Researcher: The target is a RinA-family phage transcriptional regulator from Eubacteriales. Its site is mostly helical, with hydrophobic and charged patches and some loop residues.

Target sequence: MKENQEKALSLKAKDEILQAVFKEYQYAKETLEKIHDENYFPKVHFDYIIHEQTSSYQFYEHRLLHRLDQMQNSQKLIRFVDEVLARLPPKEREILTREYIDHAQTDWWKDSYARSSYYRTKNRALDHMLEYLMLS

Starting 67-residue minibinder: SMDHPTRIARILLNVVERWIRTGESDDPAELREILRQGLILHRKAGGPDTPEAREVLREIRELKRAI

Backbone model:
């Protein structure tokens, strides 16, 4: 039986994981905005009235429950990520926000940070964010 | 109804699956470590025994063995 060795994750792996987490976070925000903008309940109700028989009422109810579950899951993810971000030191939170949420230009930091200080702070931000996501 | 430990574990699984599909990583030990973190996260968080959690953890274990 091969013994599993613990391995430190590369910077590339940490970056890709956080890209995926923040992509899900942004998708969750877009999902909530879409539900609100589409006037969710009246639209589904009109479809039911126009095209549905009694047995179709159960199908409508299952779709509604699925959409409410989707909304709840989106809210949970957003709240969790926001809580983790709030635990970070302000400079680390700024770097993650600018790079993974706002998609700021590659050189956005150059007016505020020396190069070595920027990369050191960014590396700490990645480590802290992943630690808090994994330990919660 | 997916709790966040299960959601994060699914994200980790998806990252590894994409890297295998695209050939973006050449380090199997790193891929296994990412999957291990997904398993540990769910166990440590006391993740519920839901159908969603069972499926994600099954997929993670299967992929980890295949690597």
């Amino acid at each position: 039986m091969k013994e599993n060795q613990e391995k430190a994750l590369s910077l590339k792996a940490k970056d890709e994981i956080l890209q995926a987490v923040f992509k899900e976070y942004q998708y969750a925000k877009e999902t909530l905005e879409k539900i609100h903008d589409e006037n969710y309940f009246p639209k589904v109700h009109f479809d039911y009235i126009i095209h549905e028989q009694t047995s179709s009422y159960q199908f409508y109810e299952h779709r509604l429950l699925h959409r409410l579950d989707q909304m709840q899951n989106s809210q949970k993810l957003i709240r969790f990520v926001d809580e983790v971000l709030a635990r970070l030191p302000p400079k680390e939170r700024e770097i993650l926000t600018r790079e993974y949420i706002d998609h700021a230009q590659t050189d956005w930091w150059k007016d505020s940070y020396a190069r070595s200080s920027y990369y050191r702070t960014k590396n700490r931000a990645l480590d802290h964010m992943l630690e808090y996501l994994m330990l919660s | 109804s997916m709790d966040h430990p299960t959601r994060i574990a699914r994200i980790l699984l998806n990252v590894v699956e994409r890297w295998i599909r695209t050939g973006e990583s050449d380090d199997p030990a790193e891929l296994r470590e990412i999957l291990r973190q997904g398993l540990i996260l769910h166990r440590k968080a006391g993740g519920p025994d839901t159908p969603e959690a069972r499926e994600v953890l099954r997929e993670i274990r299967e992929l980890k063995r295949a690597i």

Modeller: The structures and every gain or loss in binding are computed, not measured.

Researcher: Would R7S/I8M/R18S hurt how this binder sticks to the target?

Modeller: No, likely no real effect, so the start remains the current lead. In the binder's first helix, the serines give up salt bridges to target E24 and E16, while residue 8 moves from target F80 to V21 and E24. That packing may offset the losses.

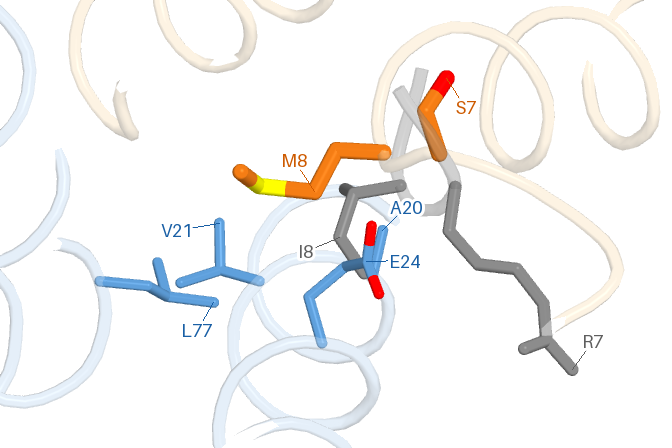
I8M and R7S near target A20, V21, E24 and L77, with the old binder overlaid on the new pose (old side chains gray, new orange, target blue). Throughout, dashed lines are the polar contacts of just the one model drawn; the text follows the consensus of the predictions, so the two can differ.

Researcher: What does I8M/E30Y/R36I do to binding?

Modeller: It is predicted to weaken binding greatly. The second helix loses E30's hydrogen bonds to target S10 and R36's salt bridge to target E6. The binder sits differently, with M8 against target V21, L133 and M134. Those polar contacts may have set its orientation.

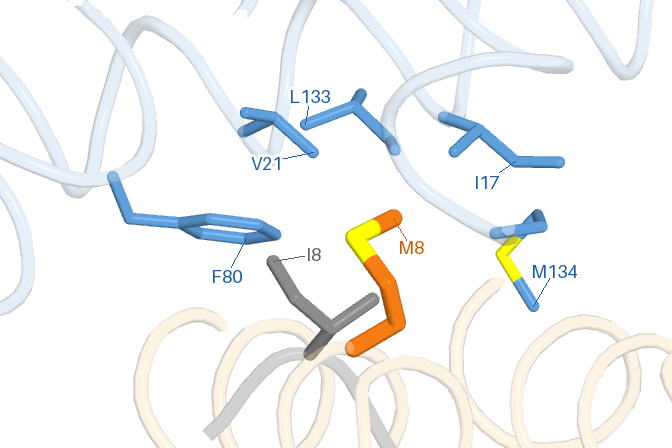
I8M with target I17, V21, F80, L133 and M134.

Researcher: So if I introduce H4G/E24M/I34T, does binding go down?

Modeller: Yes, predicted binding drops sharply. Glycine keeps little of H4's contact with target F80, and the smaller, polar T34 only grazes target I17, where isoleucine packed. Binder loop residue 24 also loses its backbone hydrogen bond to target K12. Any of these could contribute.

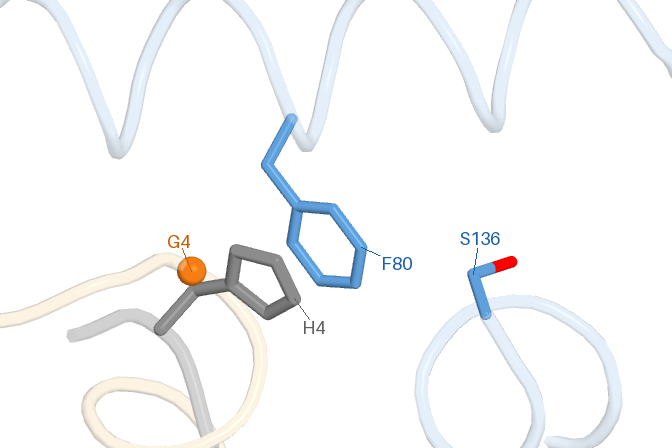
H4G with target F80 and S136.

Researcher: Would R18K/D27Y hurt binding?

Modeller: Yes, it's predicted to hurt badly. Salt bridges to target E16 and K7 disappear, and the tyrosine rests on target A13 instead. R18's bridge is dispensable in the first variant, so its loss alone is a doubtful explanation.

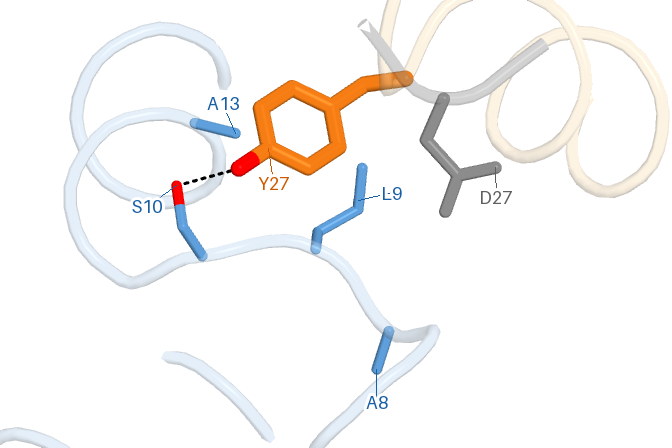
D27Y near target A8, L9, S10 and A13, with the old binder overlaid on the new pose.

Researcher: What does L12V/E24A/A45P do?

Modeller: It greatly weakens modelled binding. The shorter V12 hardly reaches target I17 and M134, which leucine packed against, and binder A24 loses the backbone bond to target K12. Proline may also disturb the second helix.

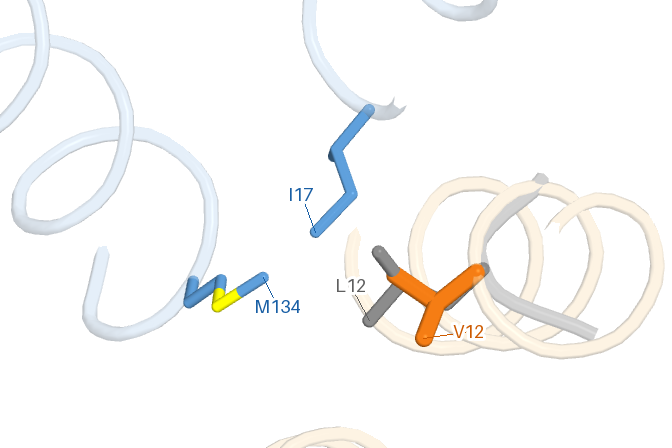
L12V with target I17 and M134.

Researcher: If I introduce S1A/I11P/L41M, does binding go down?

Modeller: Yes, a steep fall is predicted. I11 covered target A20, V21 and E24, but proline keeps only the last and probably distorts the first helix. Residue 1 loses its backbone bond to target D69, and the binder shifts, though M41 adds target L133 to its M134 contact.

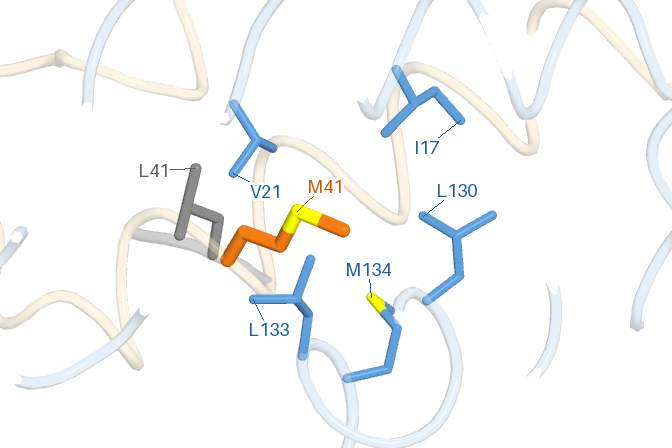
L41M near target I17, V21, L133 and M134, with the old binder overlaid on the new pose.

Researcher: Would E30R/L41F hurt?

Modeller: Yes, it's expected to hurt severely. This variant cannot be placed reliably, so its contacts offer no explanation. Previously E30 bonded to target S10 beside K7, a spot that may disfavor positive charge, and L41 lay against target M134.

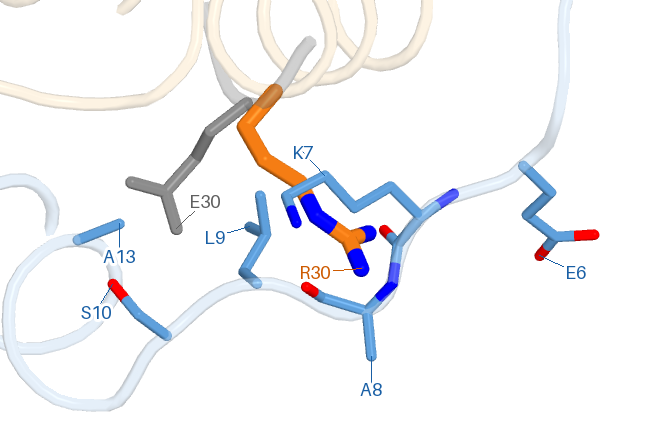
E30R near target K7, S10 and A13, with the variant overlaid on the earlier pose.

Researcher: What does S1L/E30W do to binding?

Modeller: It weakens predicted binding substantially. The hydrogen bonds to target D69 and S10 go, and the bulky tryptophan only brushes the target's S10 loop. As the binder shifts, its first helix loses packing against target L77, F80 and M134.

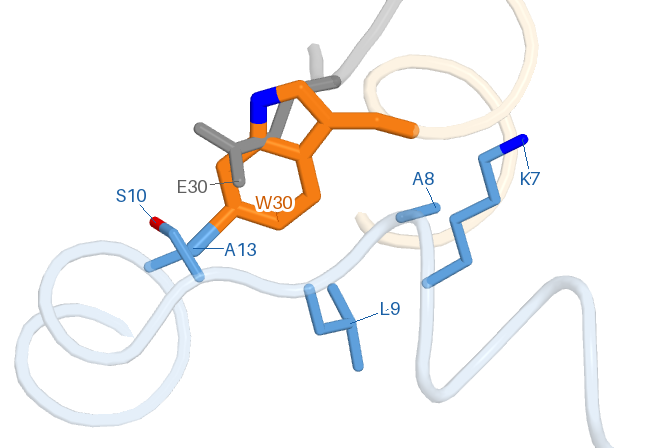
E30W with target K7, A8, L9, S10 and A13.

Researcher: With W19N/E33D/A45H, does binding go down?

Modeller: Yes, it's predicted to drop. W19 covered target K12, A13 and E16, whereas N19 bonds to target K23 in a different binding arrangement. H45 meets target M134, but residue 33 leaves target K7 and L9 and approaches E16, where like charges may repel.

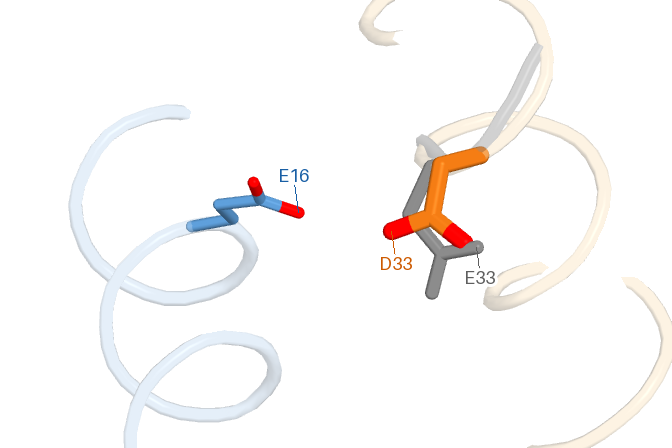
E33D near target E16, with the old binder overlaid on the new pose.

Researcher: Would W19R/K64L hurt binding?

Modeller: No, it's predicted to help, and this variant becomes the current lead. R19 trades aromatic packing for a salt bridge to target E16, despite the target's positive K12 nearby. The binder shifts, and H4 leaves target F80 for E24, Y27 and A28. Residue 64 makes no lasting target contact either way, so R19 is the likelier cause, though not isolated.

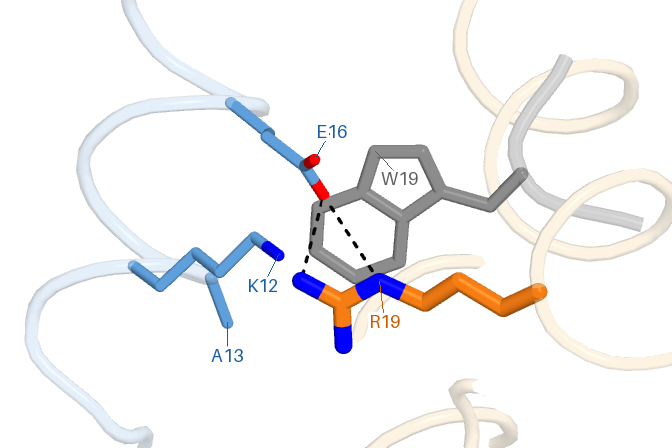
W19R with target K12, A13 and E16.

Researcher: What does I11L/R18Q/E30R do to that lead?

Modeller: It greatly weakens computed binding. L11 adds contact with target E24, but Q18 loses the bridge to target E16. R30 lies against target S10 without glutamate's hydrogen bonds, suggesting that filling the space is not enough.

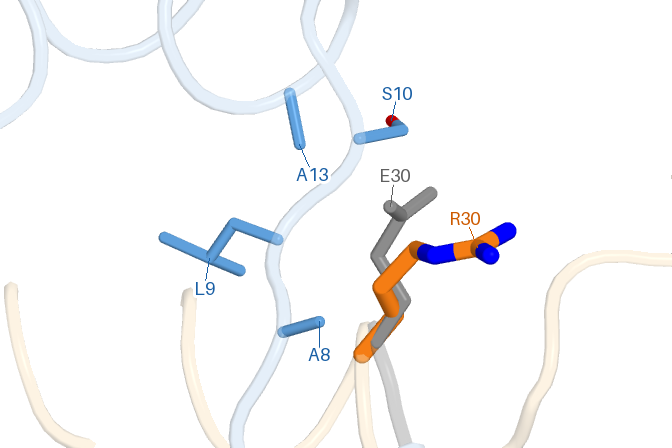
E30R with target A8, L9, S10 and A13.

Researcher: So if I introduce Q37W/K44R/P48R, does binding go down?

Modeller: No, predicted binding goes up, making this the current lead. W37 keeps glutamine's contacts with target I17 and M134 and adds M1 and L130, a hydrophobic patch suited to a large ring. R44 stays on target F80 while its hydrogen bond moves from the backbone of target S136 to that of M134. Loop residue 48, previously unengaged, forms a salt bridge to target D69. The credit cannot be divided among them.

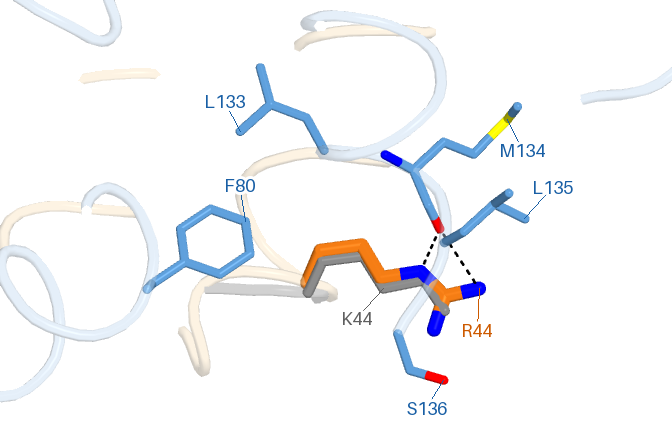
K44R with target F80, M134 and S136.

Researcher: Would H4Y/P5G/R19W hurt?

Modeller: No real effect is predicted, so the lead stays. Y4 occupies histidine's site, keeping the hydrogen bond to target S74 but not E24, and P5 had little contact to lose. W19 swaps the salt bridge for packing on target K12, A13 and E16, so arginine seems optional here.

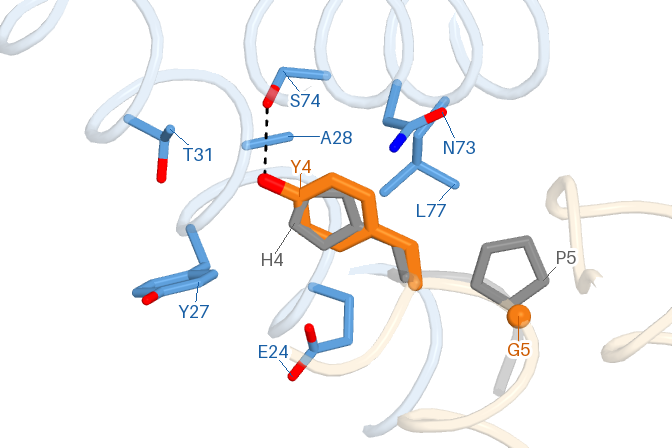
H4Y and P5G with target E24, Y27, N73, S74 and L77.

Researcher: What does H4N/W37V do?

Modeller: Nothing notable; predicted binding holds steady, and the lead is unchanged. Both smaller residues touch less, but N4 retains target E24 and L77, and V37 retains target I17 and M134. Those contacts may suffice, helped by I8 regaining target V21.

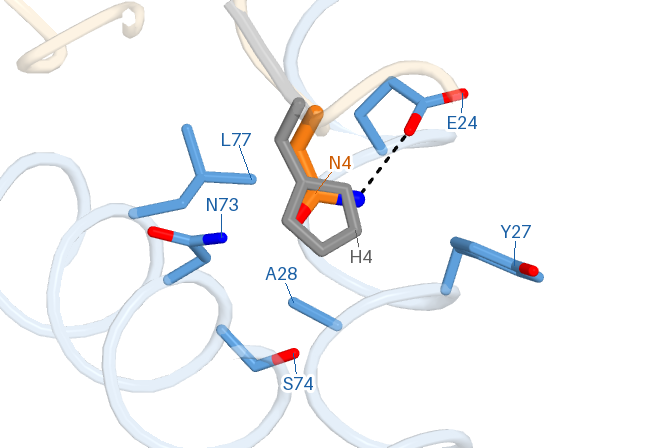
H4N with target E24, Y27, S74 and L77.

Researcher: If I introduce E33M/R36K, does binding go down?

Modeller: No, it's expected to hold steady, and neither change is kept. Methionine lies against target L9 as glutamate did, suggesting that charge matters little there. Residue 36 has no stable target partner before or after.

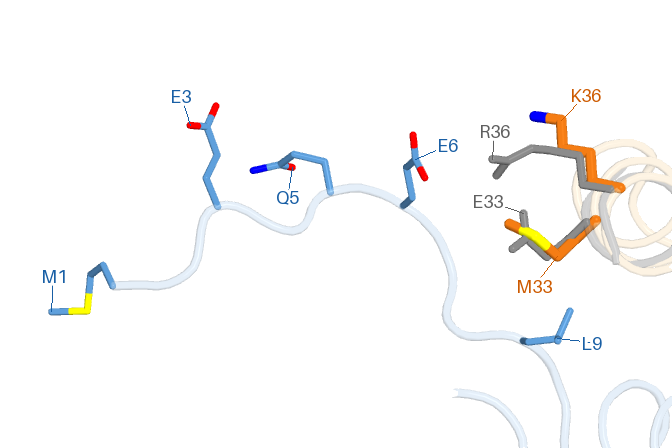
E33M and R36K with target M1, E3, Q5, E6 and L9.

Researcher: Would R19E/E30S/A45D hurt binding?

Modeller: Yes, a large loss is predicted. E19 gives up the bridge to target E16 and, as the binder shifts, takes over residue 30's bonds to target S10. Residue 45 leaves target F80, plausibly because an aromatic surface suits alanine better than charged aspartate.

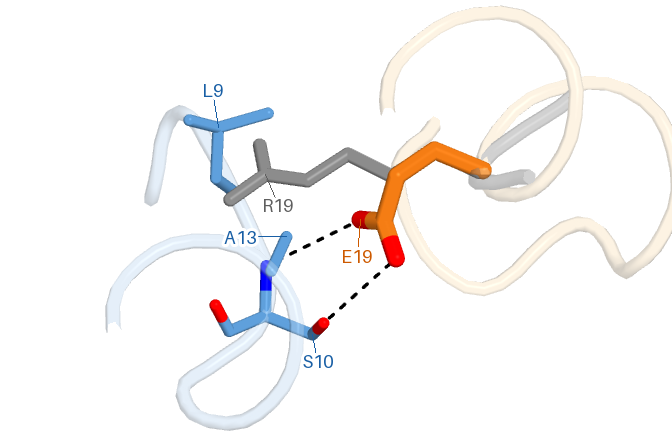
R19E near target L9, S10 and A13, with the old binder overlaid on the new pose.

Researcher: What does D3S/D27Y do to binding?

Modeller: Nothing notable is predicted, so the lead stands. These loop aspartates only skimmed target N73 and A8, and their replacements make no lasting contact. D27 no longer bridges to target K7, which may explain why tyrosine is tolerated here. Bonds to target K12 and K76 lapse elsewhere without evident cost.

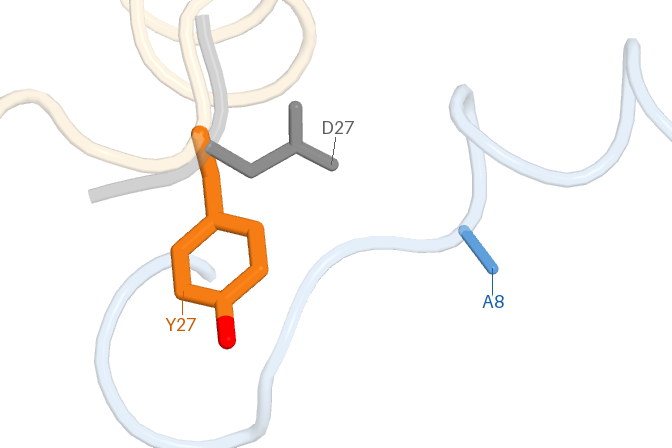
D27Y with target A8.

Researcher: Which design is best overall?

Modeller: The one carrying W19R/Q37W/K44R/P48R/K64L. It is predicted to bind far better than the start, with a confidently modelled interface.

Final sequence: SMDHPTRIARILLNVVERRIRTGESDDPAELREILRWGLILHRRAGGRDTPEAREVLREIRELLRAI

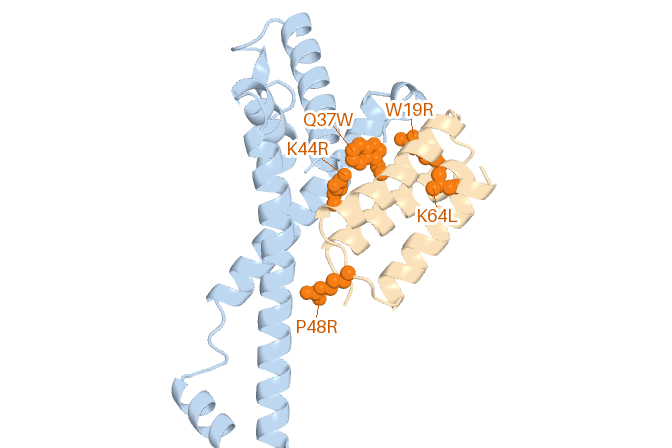
The final complex, with the target pale blue, the binder pale orange and changed side chains as orange spheres.

Researcher: What does this target want from a binder?

Modeller: The predictions favor two helices presenting hydrophobic side chains: binder I8, I11, L12, I34, W37, I40 and L41 over target A13, I17, A20, V21, L133 and M134, with A45 on target F80. Around that core, they favor glutamate at 30 bonding to target S10, positive residues at 18, 19 and 48 facing target E16 and D69, and R44 reaching the target backbone. Position 4 accepts several hydrogen-bonding side chains, 19 also accepts tryptophan, and 37 tolerates valine.

They argue against replacing E30, shrinking L12 or I34, putting proline into the contacting helices, or placing acids at 19 and 45. Each warning is an inference, since every variant combines changes.